Q: The target is a YdcH family protein from Brevundimonas sp.

Target sequence: NHRNVIPHGRHPGAQSTGPLDKEAQAMTIEARIRELGNRHRNLDTAIQKETTHPATDPLYLKSLKLRKLRLKEQIAGLERQSG

Starting minibinder sequence: SLEELARLIRQDIRDLRAELADLESIAASGKPSPPILRSIRELQSELASAQAELAAVERAIRRQQAQ

Predicted complex (target, then binder):
Amino acid sequence: NHRNVIPHGRHPGAQSTGPLDKEAQAMTIEARIRELGNRHRNLDTAIQKETTHPATDPLYLKSLKLRKLRLKEQIAGLERQSG
Amino acid sequence: SLEELARLIRQDIRDLRAELADLESIAASGKPSPPILRSIRELQSELASAQAELAAVERAIRRQQAQ
Repeated sequence: NHRNVIPHGRHPGAQSTGPLDKEAQAMTIEARIRELGNRHRNLDTAIQKETTHPATDPLYLKSLKLRKLRLKEQIAGLERQSG
Repeated sequence: SLEELARLIRQDIRDLRAELADLESIAASGKPSPPILRSIRELQSELASAQAELAAVERAIRRQQAQ
């Protein structure tokens, strides 16, 4: 496989050469919070689209809102662990 | 630590599976609309990505322990 982890764009993640102690852990947790935040923003965009659609499926919209709520809870849990 | 990251990814996988099960239950109760099917495919892709990330972290943990 040519790419490292998540192929969702480029950033200077190559600065890590191996498993490091607290510095690697802190950066990894922060990167996870950022990734989940991106998913949360994508869900917000999808919800706005469906809310303005004349033929939106109310079950689909409900599913998007539930996914957004669960994602918010995940982010909050990560933020509590990072301090 | 890699162990803490693995635990966090496992929690994410649990949540993704629960969301997917909720959508599949909605689809089973009637005809799923194309947006519902798209959401199922998107969650399946996110789940696969999280599982691959967990596998990589678990391999890294095993390499540390084998030294």

A: All structures and outcomes here are computed predictions, not measurements.

Q: The first variant changes the binder's glutamate 4 to methionine, leucine 5 to isoleucine, proline 35 to glycine and glutamine 44 to lysine. What happens?

A: The set is predicted to be neutral. Positions 4 and 5 lie in the binder's first helix, 35 and 44 in its second. Neither design is placed reliably on the target, so contacts cannot be compared, and the start remains the running best.

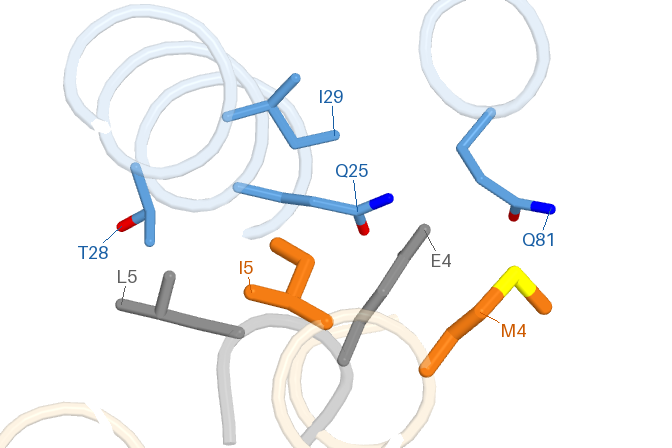
Leucine 5 to isoleucine and glutamate 4 to methionine, with old side chains gray, new ones orange, and target Gln25, Thr28, Ile29 and Gln81 blue. These views use one predicted model apiece and draw its polar contacts as dashes; the description keeps to bonds found in a majority of the models.

Q: What about aspartate 12 to tyrosine with isoleucine 36 to tryptophan?

A: Predicted affinity decreases, and the pair is dropped. Each helix gains a bulky aromatic ring and the first loses a negative charge, but without a dependable model of the complex, the cause is unclear.

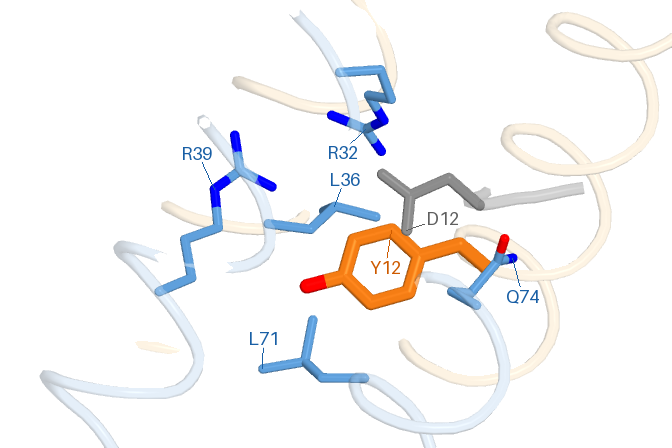
Aspartate 12 to tyrosine, with target Arg32, Arg39 and Gln74.

Q: And leucine 23 to phenylalanine with leucine 43 to phenylalanine?

A: This is computed to be unfavorable, so both leucines stay. The two sites, one on each helix, remain hydrophobic but grow larger. Placement on the target is still uncertain, so no contact explains the loss.

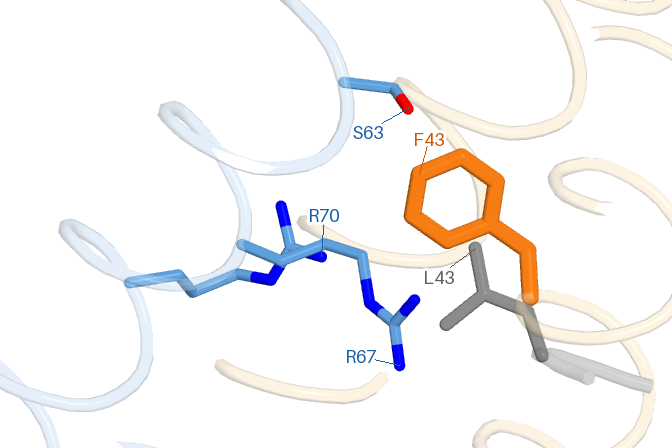
Leucine 43 to phenylalanine, near target Ser63, Arg67 and Arg70.

Q: How does leucine 23 to valine fare alone?

A: Predicted affinity is essentially unchanged. The smaller, branched side chain in the first helix brings no defined binding mode, and it is not kept.

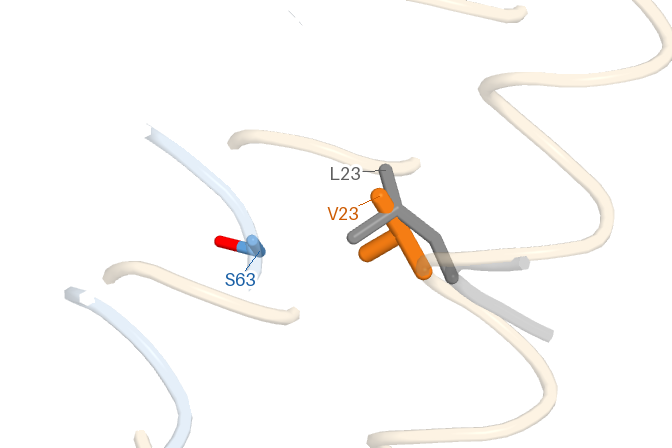
Leucine 23 to valine, beside target Ser63.

Q: What comes of glutamate 4 to alanine, alanine 18 to isoleucine and isoleucine 36 to valine?

A: Together they are predicted to be neutral. The first helix becomes more hydrophobic and the second loses a little bulk, yet the binder's position stays unresolved. The start is still the running best.

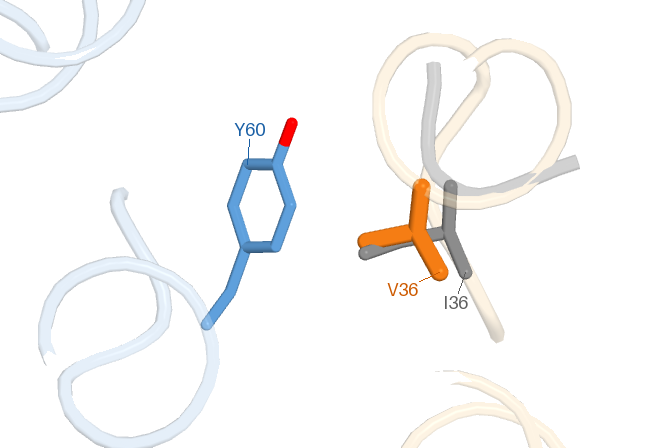
Isoleucine 36 to valine near target Tyr60, with the old binder superimposed on the new pose.

Q: What about aspartate 22 to glutamate with glutamate 46 to glutamine?

A: Predicted affinity increases greatly, and this becomes the running best. The binder now has a well-defined position, with Gln46 on its second helix resting against target Arg39. Binder Glu22, on the first helix, makes no lasting contact.

Glutamine keeps glutamate's length without its charge, and its place at the interface makes it a plausible contributor. However, the substitutions are not separated, and the contacts do not explain why removing an acid near an arginine would help.

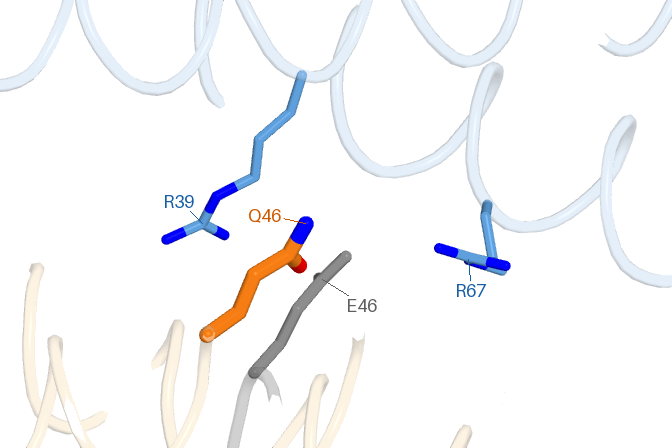
Glutamate 46 to glutamine, with target Arg39 and Arg67.

Q: From there, what do leucine 5 to tryptophan and serine 33 to asparagine do?

A: They are predicted to be strongly deleterious and are discarded. In the running best, binder Leu5 nestles among target Met27, Thr28, Ile29 and Arg32, while Ser33 in the binder's loop hydrogen-bonds to target Asp57. The variant no longer docks reliably. Tryptophan may be too large for that site, or asparagine may spoil the loop's hydrogen bond.

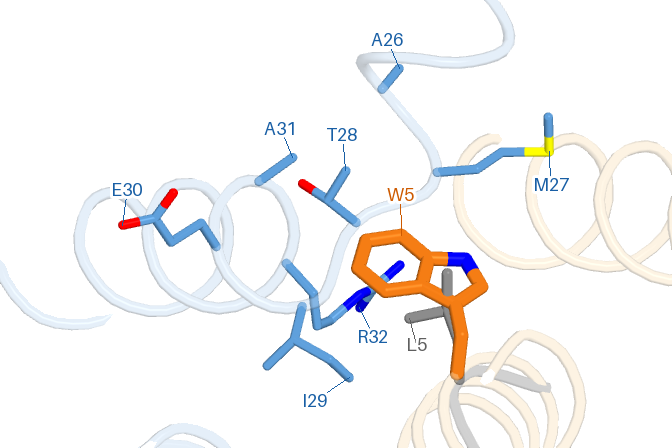
Leucine 5 to tryptophan, overlaid on the earlier pose, with target Met27, Thr28, Ile29 and Arg32.

Q: And proline 35 to glycine by itself?

A: This variant is predicted to bind more tightly and takes over as the running best. Binder Pro35, near the start of the second helix, lies against target Tyr60, whereas glycine only grazes it. Extra packing at this position is therefore not the explanation. Removing the rigid ring may let the helix settle more comfortably beside the tyrosine.

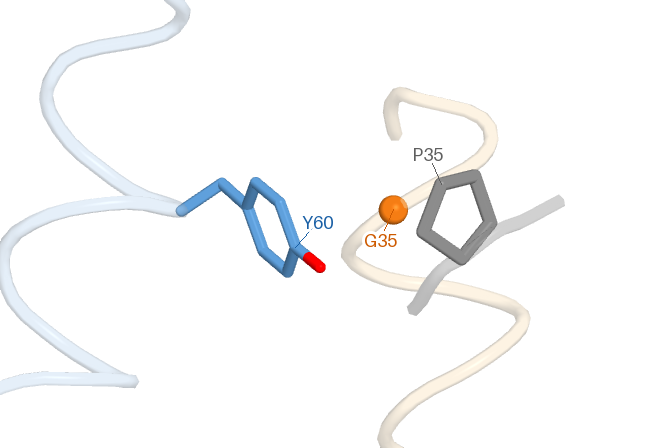
Proline 35 to glycine, beside target Tyr60.

Q: What does serine 1 to glutamine do?

A: It is computed to be neutral and is not carried forward. Neither residue at the binder's tip holds a contact with the target, which probably explains the indifference.

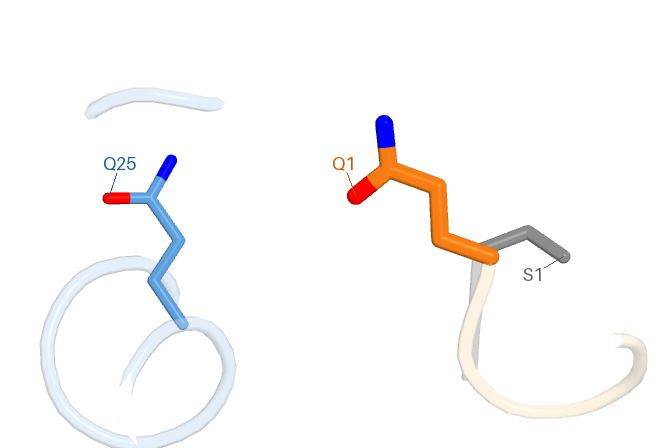
Serine 1 to glutamine, with target Gln25.

Q: How about aspartate 12 to glycine?

A: Predicted affinity decreases sharply, so aspartate stays. Binder Asp12 forms salt bridges from the first helix to target Arg32 and Arg39. Glycine gives these up and merely brushes target Gln74. This lone substitution suggests that the arginines need a negatively charged partner, although glycine may also loosen the helix.

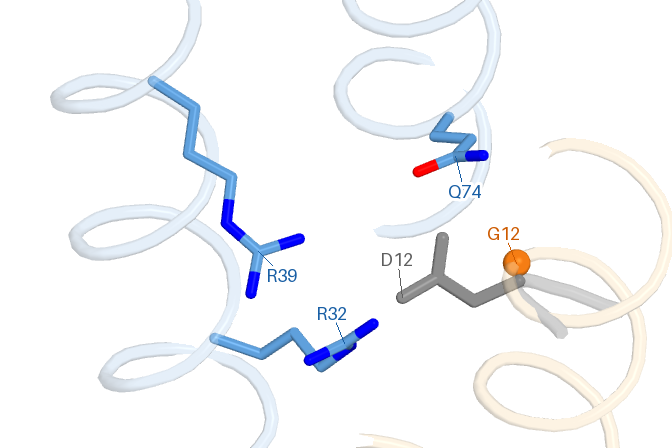
Aspartate 12 to glycine, with target Arg32, Arg39 and Gln74.

Q: What follows from leucine 5 to methionine with glycine 35 to methionine?

A: The pair is expected to reduce affinity greatly and is set aside. Beforehand, binder Leu5 sits against target Thr28 and Ile29, and binder Gly35 skims target Tyr60. Afterward, no trustworthy arrangement emerges. A flexible methionine may fit the first site poorly, or a long side chain replacing glycine may crowd the tyrosine.

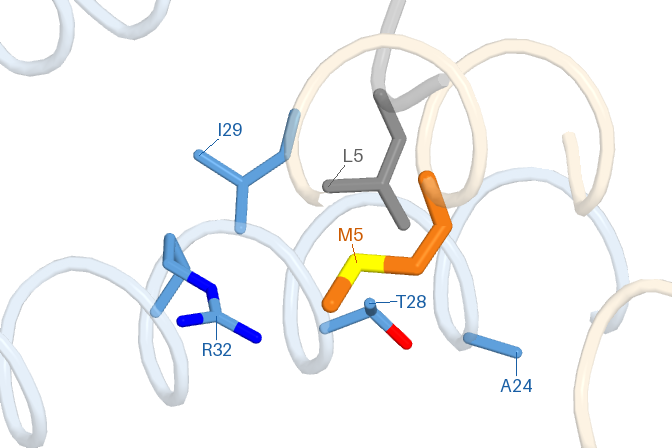
Leucine 5 to methionine, among target Ala24, Thr28, Ile29 and Arg32.

Q: And aspartate 12 to tyrosine, this time alone?

A: It is computed to be highly unfavorable, leaving the running best unchanged. The acid that pairs with target Arg32 and Arg39 is gone, and so is the defined binding mode. Since both tiny glycine and large tyrosine do badly here, the missing charge is the likeliest shared cause.

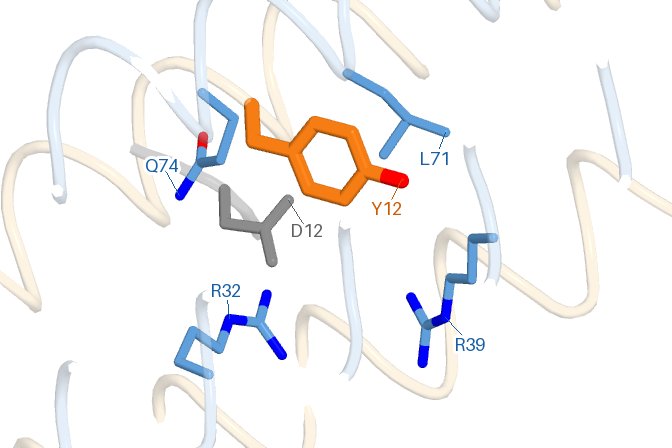
Aspartate 12 to tyrosine, with target Arg32, Arg39, Leu71 and Gln74.

Q: What about leucine 2 to tyrosine, isoleucine 36 to methionine and alanine 56 to threonine?

A: The combination is predicted to be neutral and is not adopted. Binder positions 2 and 56 make no persistent contact before or after, and Met36 leans on target Tyr60 as isoleucine does.

Elsewhere, that tyrosine gains packing from binder Leu23 and hydrogen bonds from binder Ser39 and the Gly35 backbone. Meanwhile, binder Glu19 stops packing against target Arg70, binder Ser33 releases target Asp57, and binder Glu42 loses its salt bridge to target Arg67. The gains and losses may cancel.

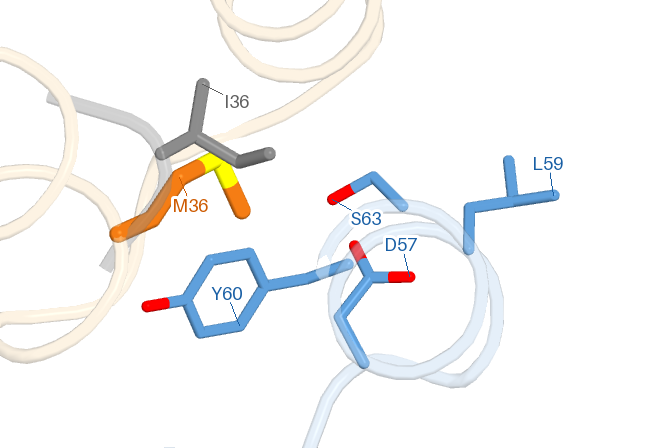
Isoleucine 36 to methionine, with target Asp57, Leu59, Tyr60 and Ser63.

Q: How do glutamate 19 to aspartate and glutamate 22 to isoleucine fare?

A: The variant is predicted to bind much more weakly, so both first-helix glutamates remain. Like Glu19, the binder's shorter Asp19 lies against target Arg67 and forms a salt bridge with target Arg70, but it loses the packing against Arg70. Binder Ile22 just reaches target Ser63, where glutamate has no stable contact.

The binder also shifts, gaining the same contacts with target Tyr60 as in the previous variant, while losing hydrogen bonds to target Asp57 and Arg67 and a salt bridge to the latter. Much of this also occurs in that neutral variant, so the contacts do not account for the size of the loss.

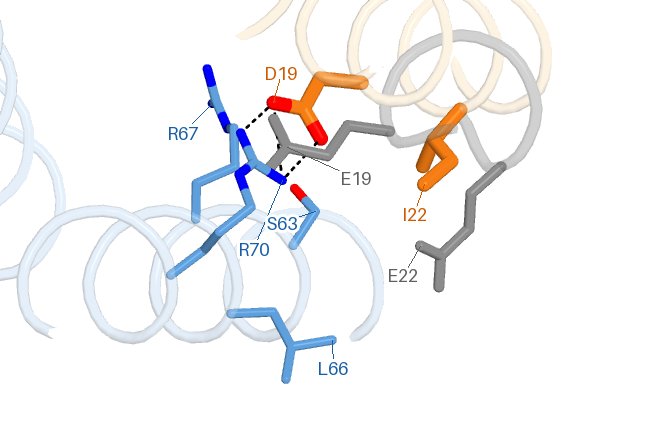
Glutamate 19 to aspartate and glutamate 22 to isoleucine, with target Ser63, Leu66, Arg67 and Arg70.

Q: What is the effect of leucine 43 to methionine?

A: It is predicted to be deleterious and is not kept. Both side chains reach from the binder's second helix to lie against target Arg67, so the contacts offer no clear reason. The more flexible methionine may cost more to hold in place.

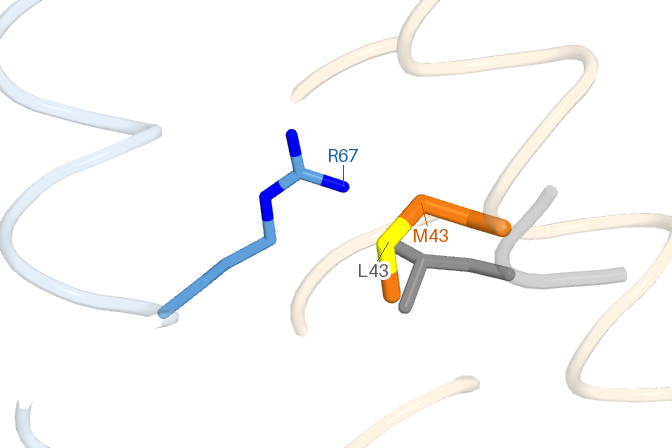
Leucine 43 to methionine, beside target Arg67.

Q: And isoleucine 9 to leucine, isoleucine 36 to methionine and leucine 43 to threonine?

A: This set is expected to enhance affinity and becomes the running best. Binder position 9 still meets target Arg32, and binder position 36 still meets target Tyr60. Binder Thr43 trades leucine's packing for a hydrogen bond to target Arg67, a natural role for a hydroxyl beside arginine.

The binder shifts, bringing its Leu16 against target Arg39 and its Leu23 and Ile26 against target Tyr60. Its Glu19 stops packing against target Arg70, and its Ser33 and Ser39 lose their hydrogen bonds to target Asp57 and Arg67, respectively. Threonine is the clearest chemical change, but no substitution can be credited alone.

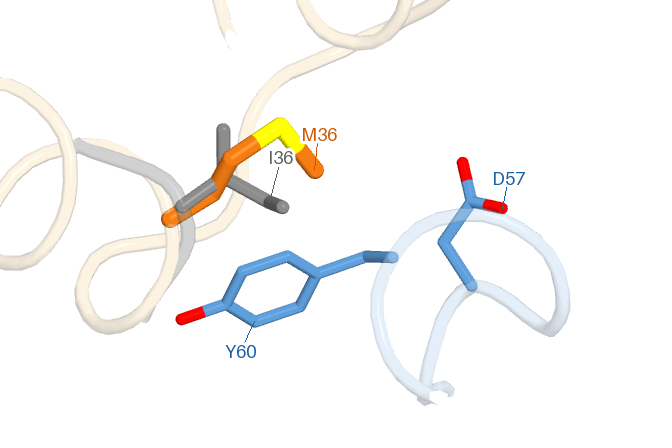
Isoleucine 36 to methionine near target Asp57 and Tyr60, with the old binder superimposed on the new pose.

Q: What happens with glutamate 4 to glutamine, leucine 5 to isoleucine, glutamate 19 to glutamine and serine 39 to methionine?

A: Predicted affinity increases, and all four enter the running best. Where binder Glu4 hardly reaches target Gln81, Gln4 hydrogen-bonds to it and rests on target Ile29. Binder Ile5 keeps leucine's contacts with target Met27 and Thr28, exchanging Arg32 for Ile29. Binder Gln19 stays against target Arg67, with a hydrogen bond replacing the salt bridge.

On the second helix, binder Met39 gives up serine's hydrogen bond to target Tyr60 but spans target Leu43, Tyr60 and Leu64, a hydrophobic patch that plausibly suits a long nonpolar chain. Binder Glu42 also gains a hydrogen bond to target Asn42. The individual contributions remain unknown.

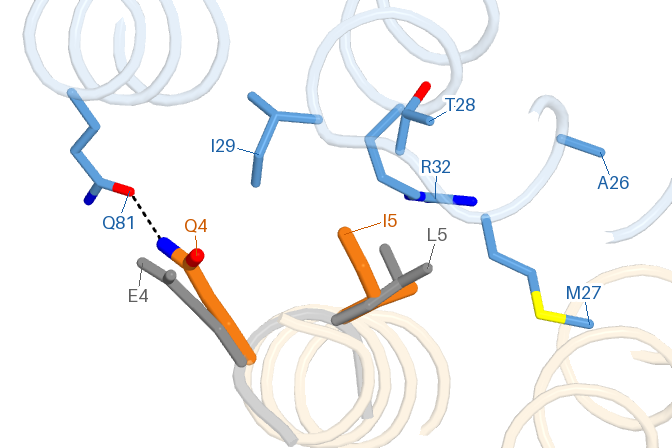
Leucine 5 to isoleucine and glutamate 4 to glutamine, with target Met27, Thr28, Ile29, Arg32 and Gln81.

Q: What about isoleucine 5 to phenylalanine with glutamine 11 to leucine?

A: The pair is computed to be very unfavorable and is dropped. Binder Ile5 fits against target Met27, Thr28 and Ile29, while binder Gln11 only grazes target Arg70. The variant cannot be placed with confidence. Crowding by the ring would agree with the earlier tryptophan variant, though neither isolates position 5.

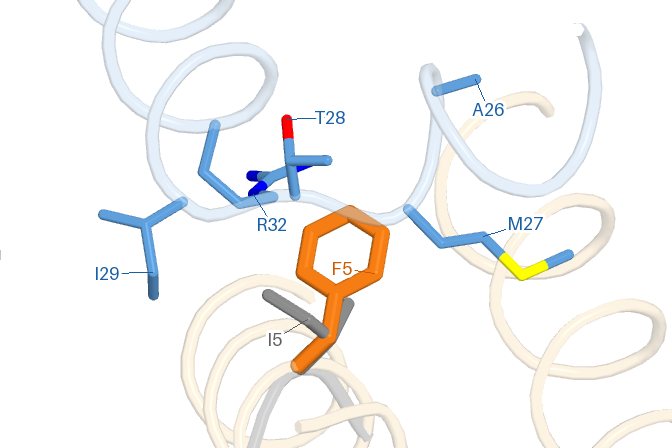
Isoleucine 5 to phenylalanine, overlaid on the earlier pose, with target Met27, Thr28 and Ile29.

Q: And leucine 2 to arginine, glutamate 42 to asparagine, alanine 56 to arginine and valine 57 to lysine?

A: Predicted affinity decreases steeply, and none is retained. In the running best, binder Leu2 and Val57 press against target Met27, binder Ala56 lightly touches target Glu23 and Met27, and binder Glu42 hydrogen-bonds to target Asn42. The variant has no reliable docking. Charged side chains probably suit the nonpolar methionine poorly, and the added positive charge may be repelled by this arginine-rich target surface.

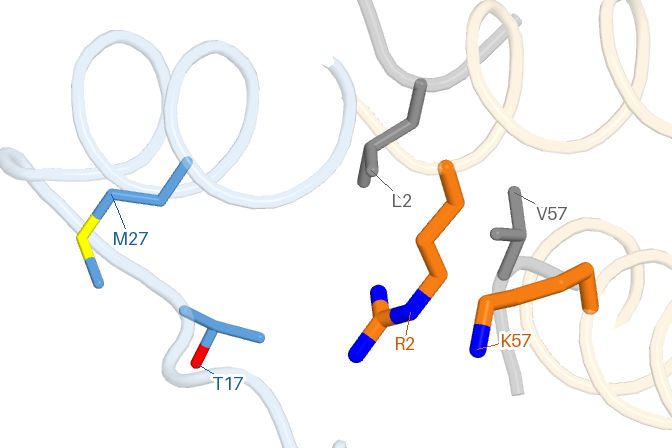
Leucine 2 to arginine and valine 57 to lysine, with target Thr17 and Met27.

Q: Which design is best overall?

A: It is the variant that introduces binder Gln4, Ile5, Gln19 and Met39, on top of the inherited Leu9, Glu22, Gly35, Met36, Thr43 and Gln46. It is predicted to bind far more tightly than the start, with a confidently modelled interface.

Final sequence: SLEQIARLLRQDIRDLRAQLAELESIAASGKPSPGMLRMIRETQSQLASAQAELAAVERAIRRQQAQ

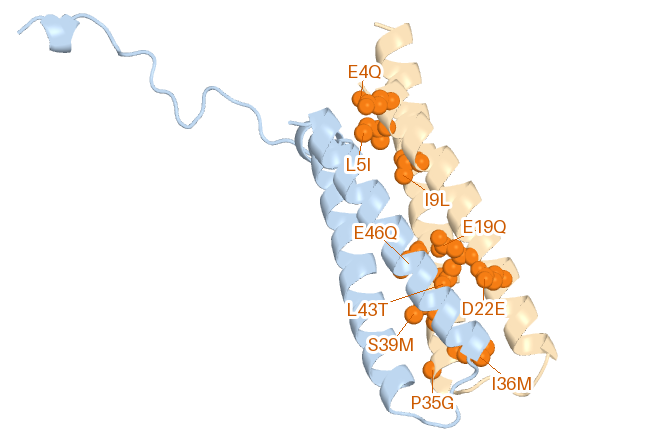
The final complex, with the target pale blue, the binder pale orange, and side chains that differ from the start as orange spheres.

Q: What does this target want from a binder?

A: The predictions favor an acid at binder position 12, where aspartate bridges target Arg32 and Arg39, and glycine over proline at binder position 35, beside target Tyr60. Single substitutions support both.

The remaining preferences are inferred from combined substitutions and modelled contacts. Binder Asp15 and Glu53 supply acids for target Arg70 and Arg32, respectively. Uncharged polar residues also suit the arginines, with binder Gln19 and Thr43 at target Arg67 and binder Gln46 at target Arg39. Nonpolar side chains cover both ends of the site: binder Leu2, Ile5, Val57 and Ala60 gather around target Met27, and binder Leu23, Ile26, Met36 and Met39 around target Tyr60.

The predictions disfavor removing the acid at binder position 12 or putting methionine at 43. Less certainly, they argue against aromatic rings or methionine at binder position 5, a long side chain at 35, and positive charges around target Met27.